Scientist: The target is a hemerythrin-like domain-containing protein from Pontibacterium.
Target sequence: MASLSDDSLTHYWQQVRDTFAEELYTHFLQEEEGFGAVLEGGLKQRFLSDHVQLRDLLQKTDRASILLFAECLKAHVRFEERELFGWLEQHHSRLLAEAFISHS
Starting nanobody sequence: QVQLQESGGGLVQAGGSLRLSCAASGSPLFLMDVDWDRQAPGKQRELVATITLLGRTNYADSVKGRFTISRDNAKNTVYLQMNSLKPEDTAVYYCNAEPLFRIGGVSRYWGQGTQVTVSS

A model of the two together, with the target as the first chain:
Amino acid sequence: MASLSDDSLTHYWQQVRDTFAEELYTHFLQEEEGFGAVLEGGLKQRFLSDHVQLRDLLQKTDRASILLFAECLKAHVRFEERELFGWLEQHHSRLLAEAFISHS
Amino acid sequence: QVQLQESGGGLVQAGGSLRLSCAASGSPLFLMDVDWDRQAPGKQRELVATITLLGRTNYADSVKGRFTISRDNAKNTVYLQMNSLKPEDTAVYYCNAEPLFRIGGVSRYWGQGTQVTVSS
Repeated sequence: MASLSDDSLTHYWQQVRDTFAEELYTHFLQEEEGFGAVLEGGLKQRFLSDHVQLRDLLQKTDRASILLFAECLKAHVRFEERELFGWLEQHHSRLLAEAFISHS
Repeated sequence: QVQLQESGGGLVQAGGSLRLSCAASGSPLFLMDVDWDRQAPGKQRELVATITLLGRTNYADSVKGRFTISRDNAKNTVYLQMNSLKPEDTAVYYCNAEPLFRIGGVSRYWGQGTQVTVSS
């Protein structure tokens, strides 16, 4: 019965924040500057609100916030893959090609 | 720091079932892509099953329809359910994980392996 304790998860998250927070914030800003200017309506609202939520959750270190960050991140990636990039490809395909970063 | 521990291997008759577990400490598996690999004596290591952090699964052709990979985030554990086992499934099974956040430059964590032996 191997579960990750709250202390271990909090420690892990602190390492993530120390190592990657600036990169993640820069990534969100670059997407907002690149895609945000051309997005419209519900796509724009969802795109921006997801980023606000992810920024907020990244700053927290309790178990519930870390789990919610992971769920929000997964939902955001699915939104990008299923809805956002298809729309950009139809309407702004050059912008998508220039900005596309697809690796994990 | 981060440790992966496989369990659930053993000796089973052909047609039987086993469930392998890969439990992690030190880091959450729900932020990792997790693979099960296997290596039989005298053969190269081969990928058996993958579950991505987004939940997408993939299987080697040799195990499709017989094996199922799944994740239990509350237990920080990934499972490989192996049904309809064949003697050719005999191997050491390794779990390994690629973290989304590469802390300390580590790109992949490996377990020590668990032996599965399928008798005819």
The structures and outcomes here are all computed, not measured, so anything said about binding is a prediction. The first design is Gly26Leu/Leu54Phe, counting residues sequentially along each chain. Binder Gly26, in CDR1, only grazes target Leu4 and Tyr12. Binder Leu54, in CDR2, packs against target Lys74 and Val77, and its backbone hydrogen-bonds to target Arg78. What happens?

Colleague: It is a better predicted binder than the start, so both substitutions carry forward. Leu26 adds a faint touch to target Ser8, while Phe54 keeps all of Leu54's contacts. Changes this small don't explain the gain.

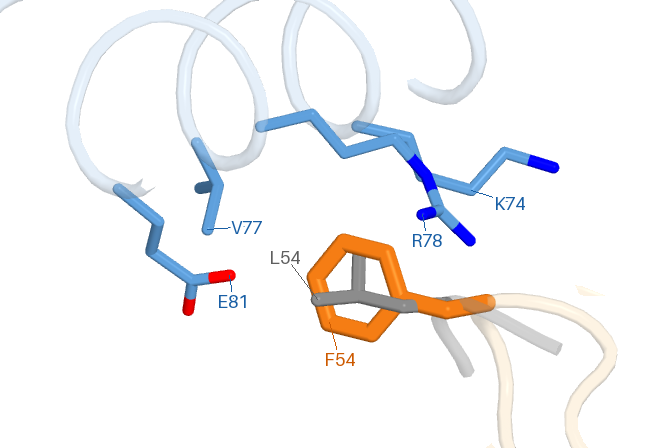
Leu54Phe, old side chain gray and new one orange, with target Lys74, Val77, Arg78 and Glu81 in blue. Dashes in these pictures mark polar contacts in a single prediction; the text counts only contacts that most of the models share.

Scientist: On that lead, take Phe54Ile/Gly55Glu/Ile103Leu. Phe54 has the contacts just described, and its CDR2 neighbor Gly55 has no steady one. Ile103, in CDR3, packs on target Tyr12, Gln15 and Val16.

Colleague: This design outperforms the current lead in silico, and all three substitutions stay. Ile54 holds the same contacts, backbone bond included. Glu55 now forms a salt bridge with target Lys74, and Leu103 also reaches target Phe20. The new pairing of opposite charges probably helps, but the three effects can't be separated.

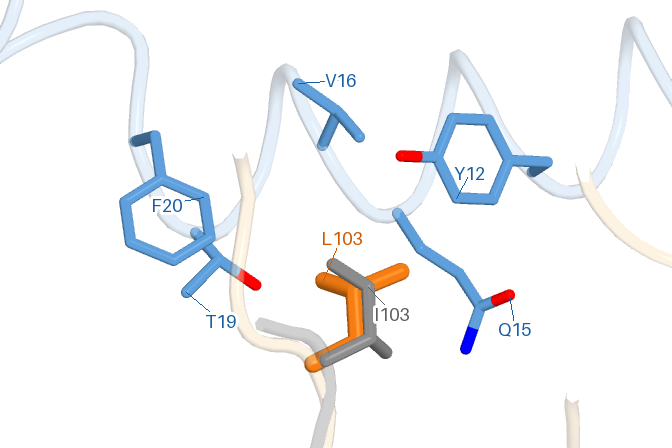
Ile103Leu beside target Tyr12, Gln15, Val16, Thr19 and Phe20.

Scientist: Now Leu26Arg/Leu53Asp/Ile54Arg. Leu26 lightly touches target Leu4, Ser8 and Tyr12. Leu53, in CDR2, grazes target Leu73 and Lys74. Ile54 still packs on Lys74 and Val77.

Colleague: Predicted binding is much weaker, and the current lead stands. Arg54 gains a salt bridge with target Glu81, and Asp53's backbone hydrogen-bonds to target Lys74. However, Ile54's contacts disappear, and so does Glu55's with Lys74. Arg54 may suffer from like charge, since Lys74 and Arg78 are close by.

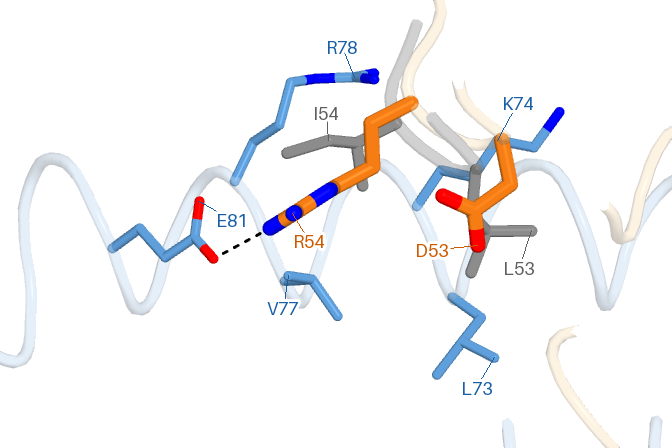
Ile54Arg and Leu53Asp with target Leu73, Lys74, Val77, Arg78 and Glu81.

Scientist: What about Ser27Asp/Leu31Ile/Leu53Phe? In CDR1, Ser27 packs on target Tyr12, and Leu31 on target Trp13 and Ala70. Leu53 makes only its faint touches.

Colleague: It is a poorer predicted binder than the current lead, which doesn't change. Asp27 keeps Tyr12, and Phe53 packs more fully on target Leu73 and Lys74. Ile31 moves to Tyr12 and gives up Trp13 and Ala70. That lost nonpolar contact may outweigh Phe53's gain, though the substitutions came together.

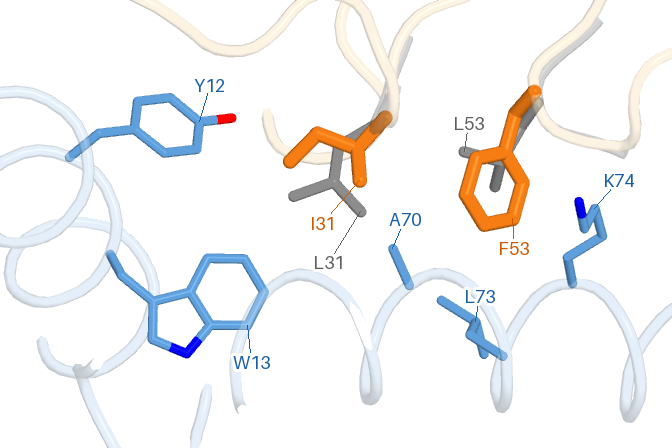
Leu31Ile and Leu53Phe with target Tyr12, Trp13, Ala70, Leu73 and Lys74.

Scientist: Next is Phe30Pro/Arg56Leu. Phe30, in CDR1, packs on target Leu9, Ile66, Leu67 and Ala70. Arg56, in CDR2, forms a salt bridge with target Glu81.

Colleague: This one underperforms in silico by a wide margin, so neither substitution is kept. The model settles on no reliable placement, which leaves no new contacts to read. Leucine has no charge to pair with Glu81, a likely part of the loss.

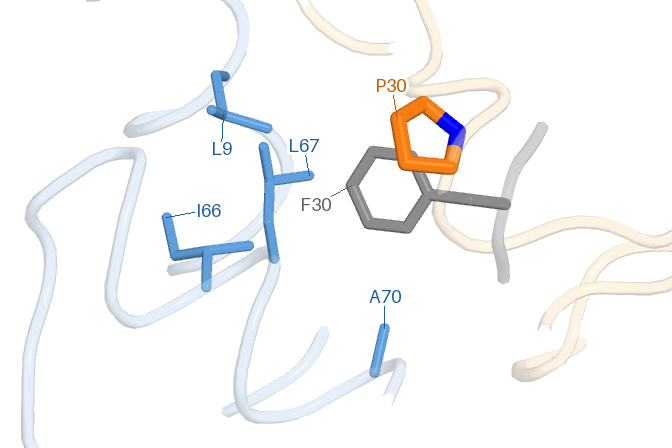
Phe30Pro with target Leu9, Ile66, Leu67 and Ala70.

Scientist: Consider Leu26Phe/Phe30Val/Ile54Asp. The old residues are familiar: Leu26 with its light touches, Phe30 in its nonpolar patch, and Ile54 on Lys74 and Val77.

Colleague: The design is predicted to weaken binding, and the current lead remains. Phe26 packs on target Ser8, but Val30 retains only Ala70. Asp54 keeps the backbone bond to Arg78 and packs on that residue, yet it sits near target Glu81, which is also negative. That repulsion is a plausible cost, as is the smaller nonpolar contact at 30.

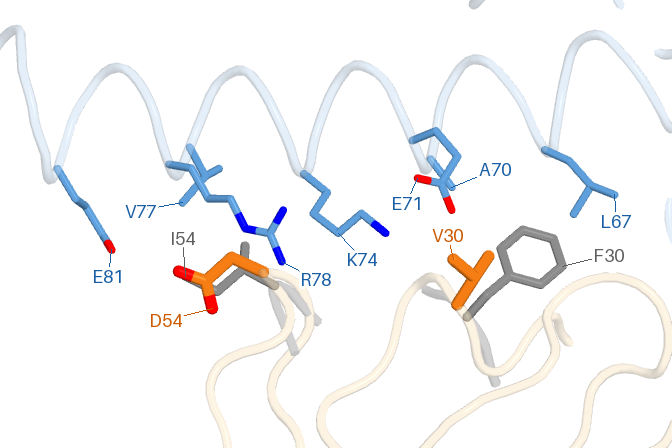
Ile54Asp and Phe30Val with target Leu67, Ala70, Glu71, Lys74, Val77, Arg78 and Glu81.

Scientist: Then Glu55Tyr/Leu100Val. Glu55 packs on target Lys74 and pairs with its charge. Leu100, in CDR3, just grazes target Leu73.

Colleague: Predicted binding is far weaker, so Glu55 and Leu100 stay. No trustworthy pose emerges to show what Tyr55 or Val100 would touch. Tyrosine can't supply the negative charge that Lys74 was paired with, which may matter here.

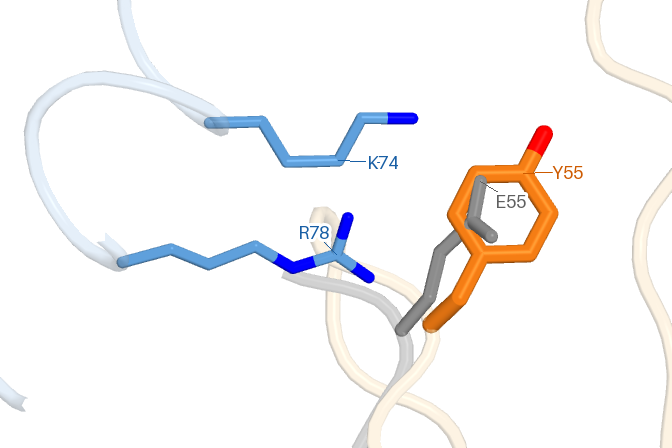
Glu55Tyr, laid onto the earlier design's pose, with target Lys74 and Arg78.

Scientist: How does Ile54Leu/Leu103Arg do? Ile54 packs on Lys74 and Val77, and Leu103 on target Tyr12, Gln15, Val16 and Phe20.

Colleague: It is a much poorer predicted binder, and the current lead holds. The modelled placement is too uncertain for contacts to be read. A charged arginine probably fits badly where Leu103 meets Val16 and Phe20, while leucine at 54 is a mild change.

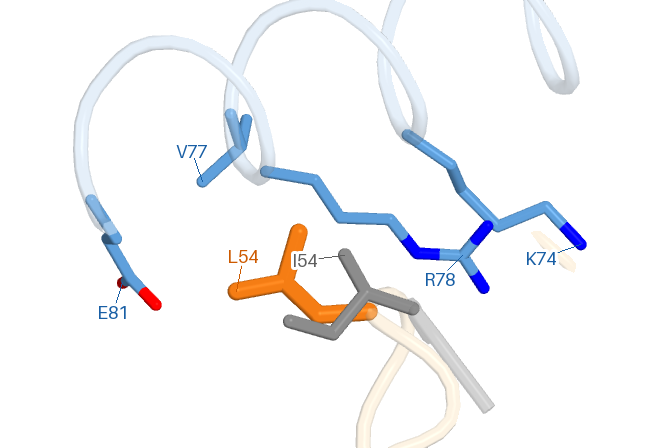
Ile54Leu with target Lys74, Val77, Arg78 and Glu81.

Scientist: Now two CDR3 positions, Phe101Ile/Leu103Glu. Phe101 packs on target Trp13, Val16 and Phe20, next to Leu103's contacts.

Colleague: The design falls far behind the current lead in predicted binding, and neither substitution is adopted. Ile101 packs on target Tyr12, Gln15, Val16, Thr19 and Phe20, but Glu103 has no steady contact. CDR1 shifts too: Ser27 loses Tyr12, Pro28 loses Leu4 and Phe30 loses Ala70, while Ser25 gains Ala2, and Leu31 and Met32 gain Tyr12. Glutamate's charge likely suits this largely nonpolar patch poorly.

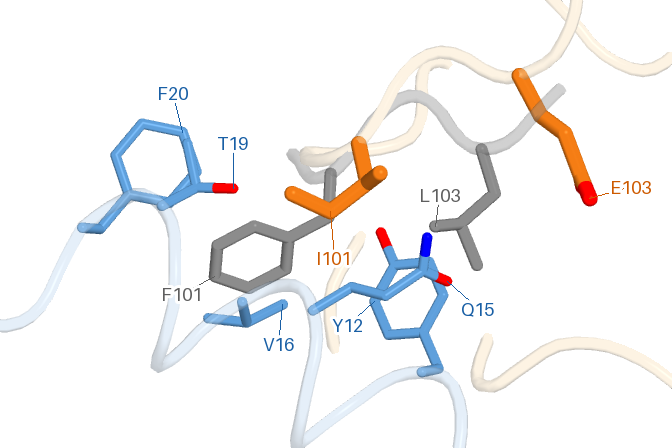
Phe101Ile and Leu103Glu, with the old binder laid onto the new pose, and target Tyr12, Gln15, Val16, Thr19 and Phe20.

Scientist: And Ser27Gln/Leu103Asp? Ser27 packs on target Tyr12, and Leu103 is in its usual place.

Colleague: Binding is again predicted to weaken sharply, so the current lead is unchanged. The model gives no dependable contacts for Gln27 or Asp103. As with glutamate, a negative charge at 103 is the likelier problem, though Gln27 isn't cleared.

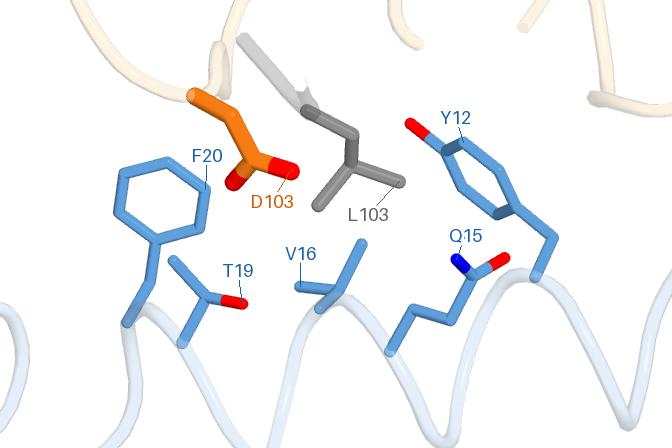
Leu103Asp, laid onto the earlier design's pose, with target Tyr12, Gln15, Val16, Thr19 and Phe20.

Scientist: Next, Ser27Glu/Phe30Ala. Ser27 touches Tyr12, and Phe30 has its contacts with Leu9, Ile66, Leu67 and Ala70.

Colleague: This is a better predicted binder, and Glu27 and Ala30 join the current lead. Glu27 still packs on Tyr12, whereas Ala30 merely brushes Ala70, and Leu103 loses Phe20. On contacts alone the design looks weaker, so they don't explain the improvement.

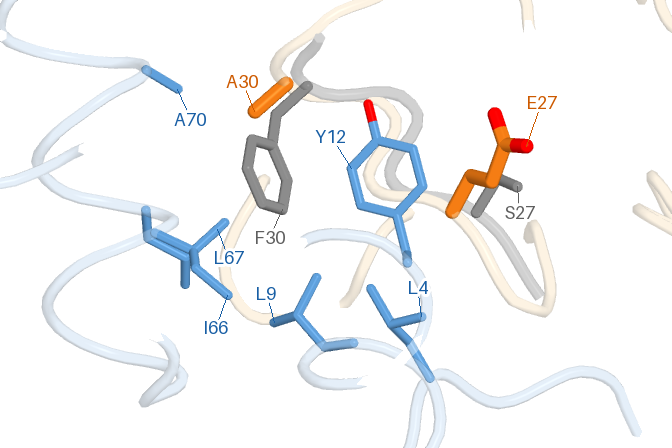
Phe30Ala and Ser27Glu with target Leu4, Leu9, Tyr12, Ile66, Leu67 and Ala70.

Scientist: On the updated lead, try Leu26Phe/Pro28Thr. Leu26 makes light touches, and Pro28, in CDR1, packs on target Leu4, Leu9 and Tyr12.

Colleague: It underperforms the current lead in silico, so Leu26 and Pro28 remain. Phe26 makes the same light touches, and Leu103 regains Phe20, but Thr28 drops Leu4. Threonine is more polar than proline, which may suit that nonpolar neighbor less well.

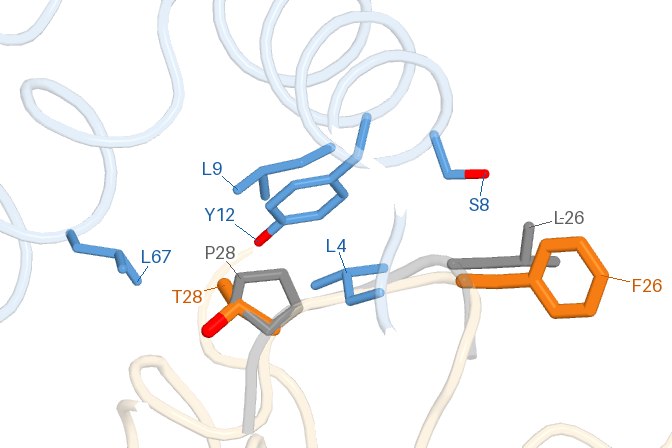
Pro28Thr and Leu26Phe with target Leu4, Ser8, Leu9, Tyr12 and Leu67.

Scientist: What does Leu31Pro/Leu53Gly do? Leu31 packs on Trp13 and Ala70, and Leu53 grazes Leu73 and Lys74.

Colleague: Predicted binding is much weaker, and the current lead stays. The binder adopts a different pose, with Pro31 on target Tyr12, Gln15 and Phe20 and Gly53 faintly touching Tyr12. Both original leucine contacts are gone, but a shift of the whole binder can't be pinned on either substitution.

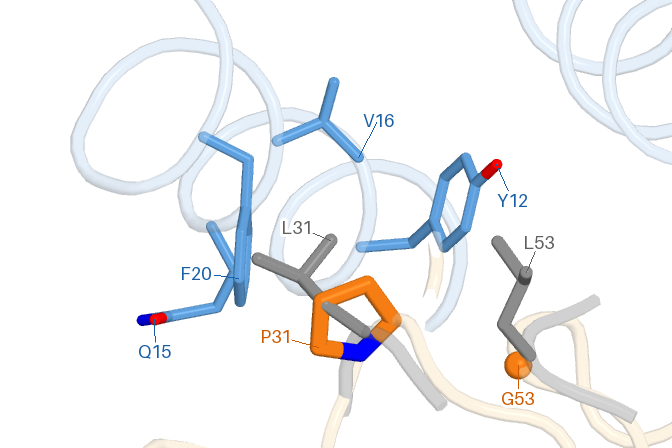
Leu31Pro and Leu53Gly, with the old binder laid onto the new pose, and target Tyr12, Gln15, Val16 and Phe20.

Scientist: Take Ile54Asp/Phe101Ile/Arg102Leu. In the current lead, Phe101 packs on target Trp13, Val16, Phe20, Leu24 and Phe69. Arg102, beside it in CDR3, barely meets Phe20, and Ile54 is as before.

Colleague: The design is a far poorer predicted binder, and none of the three is kept. Its pose is too unsure to give contacts. Asp54 may again feel Glu81's like charge, and Ile101 lacks an aromatic ring, but the shares can't be divided.

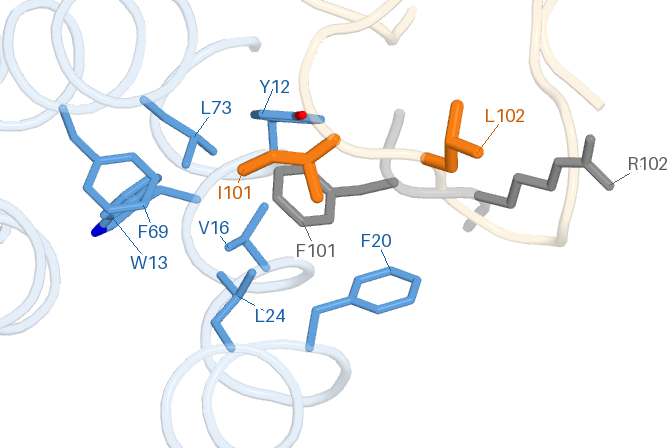
Phe101Ile and Arg102Leu with target Tyr12, Trp13, Val16, Phe20, Leu24, Phe69 and Leu73.

Scientist: Then Leu26Arg/Pro28Leu/Leu53Val, replacing two light contacts and Pro28's firmer packing on Leu4, Leu9 and Tyr12.

Colleague: It is predicted to weaken binding severely, so the current lead goes on as it was. Without a reliable pose, the cause stays open. Leu28 and Val53 are both still nonpolar, so lost greasiness isn't an obvious answer there.

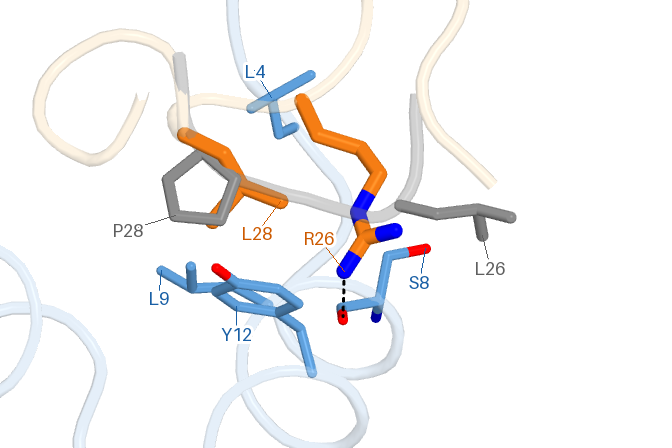
Pro28Leu and Leu26Arg with target Leu4, Ser8, Leu9 and Tyr12.

Scientist: How about Leu53Glu/Leu103Gln? Leu53 makes its faint touches, and Leu103 packs on Tyr12, Gln15 and Val16.

Colleague: In silico it trails the current lead badly, and both leucines stay. The new side chains have no clearly modelled position. Gln103 is uncharged but polar, so polarity itself may be unwelcome at 103.

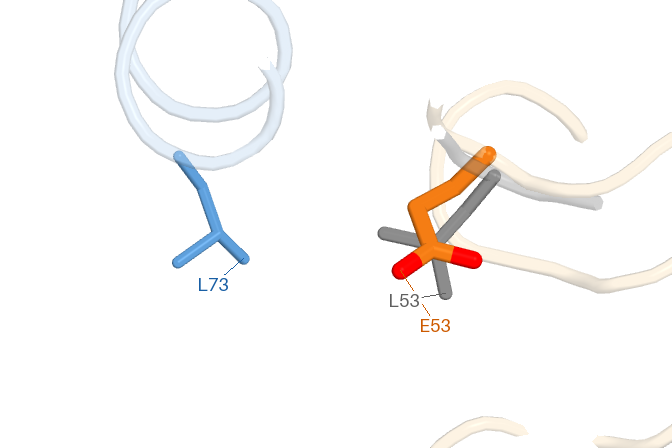
Leu53Glu, laid onto the earlier design's pose, with target Leu73.

Scientist: Ile54Leu returns in Ile54Leu/Leu103Pro, at the same two contact sites.

Colleague: Predicted binding is far weaker once more, with no change to the current lead. No credible contacts can be assigned. Proline is nonpolar, so polarity can't be the reason this time; its smaller, rigid side chain may fill the site less well.

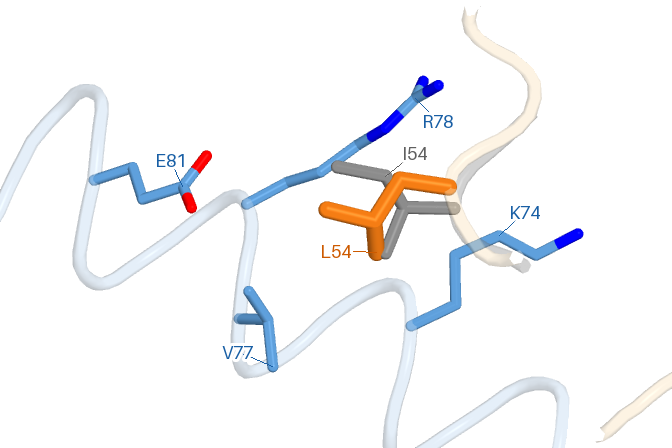
Ile54Leu with target Lys74, Val77, Arg78 and Glu81.

Scientist: And Leu31Ile/Phe101Leu? Leu31 packs on Trp13 and Ala70, and Phe101 sits among Trp13, Val16, Phe20, Leu24 and Phe69.

Colleague: This is a much poorer predicted binder, so Leu31 and Phe101 are retained. The interface isn't modelled with confidence. Leu101 is nonpolar but has no ring to set against the target's aromatic residues, a likely weakness.

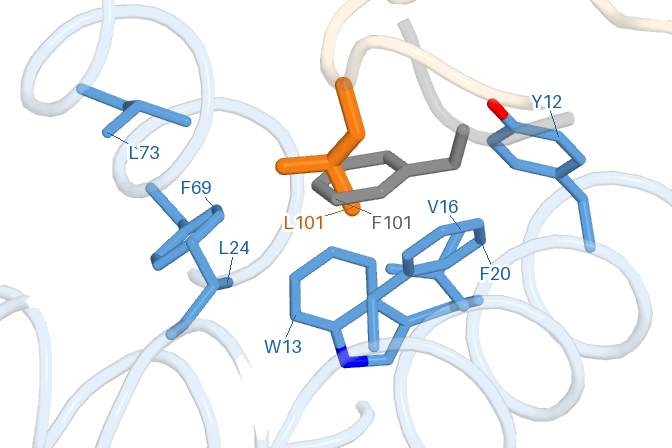
Phe101Leu with target Tyr12, Trp13, Val16, Phe20, Leu24, Phe69 and Leu73.

Scientist: Last, Leu100Arg/Phe101Met. Leu100 only grazes Leu73, and Phe101 has the contacts just listed.

Colleague: It underperforms the current lead by a large margin in silico, and neither substitution is adopted. The pose can't be trusted for contacts. Met101 is also without a ring, though Arg100 could share the blame.

The best design overall is therefore the one that introduced Ser27Glu/Phe30Ala. It carries Leu26, Glu27, Ala30, Ile54, Glu55 and Leu103, and is predicted to bind far more strongly than the start.
Final nanobody sequence: QVQLQESGGGLVQAGGSLRLSCAASLEPLALMDVDWDRQAPGKQRELVATITLIERTNYADSVKGRFTISRDNAKNTVYLQMNSLKPEDTAVYYCNAEPLFRLGGVSRYWGQGTQVTVSS

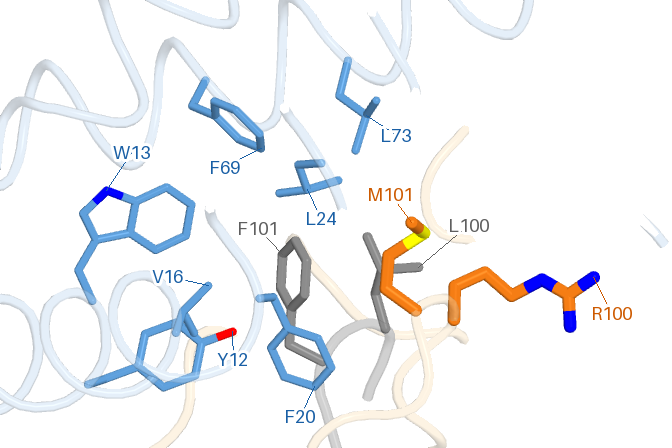
Phe101Met and Leu100Arg, laid onto the earlier design's pose, with target Tyr12, Trp13, Val16, Phe20, Leu24, Phe69 and Leu73.



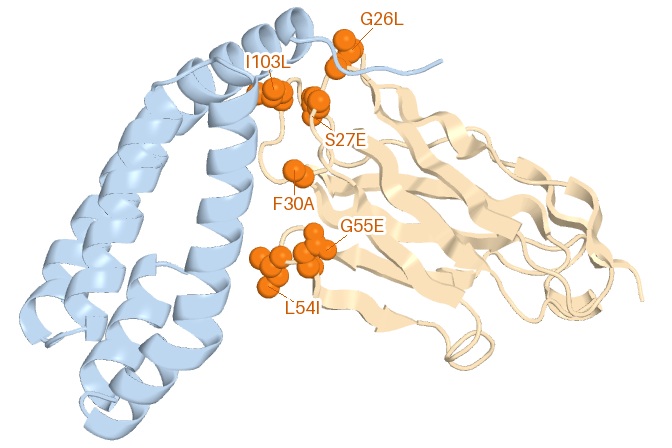
The whole final complex, target pale blue and binder pale orange, with side chains that differ from the start as orange spheres.

Scientist: So what does this target want from a binder?

Colleague: The predictions favor a nonpolar CDR3 core. At 101 they favor phenylalanine, set among target Trp13, Val16, Phe20, Leu24 and Phe69; every design with isoleucine, leucine or methionine there does far worse. At 103 they favor leucine against Tyr12, Gln15 and Val16, and designs with arginine, glutamate, aspartate, glutamine or proline all fall far behind. Each had a partner substitution, so the evidence is consistent rather than isolated.

In CDR2, a nonpolar side chain at 54 suits Lys74 and Val77, while the backbone bonds to Arg78. Aspartate and arginine there appear only in poorer designs. Leucine's two failures came with disruptive changes at 103, so it remains untested alone. Charge should match the target: Glu55 beside Lys74, and Arg56 paired with Glu81.

In CDR1, keep Pro28 on Leu4, Leu9 and Tyr12, and Leu31 on Trp13 and Ala70; no replacement at either appears in a better design. Glu27 and Ala30 are favored as a pair, for reasons the contacts don't show. Leu26 and Leu53 touch the target only lightly, yet none of their replacements comes out ahead, so change them one at a time. Above all, avoid polar or charged groups at 103 and ringless side chains at 101.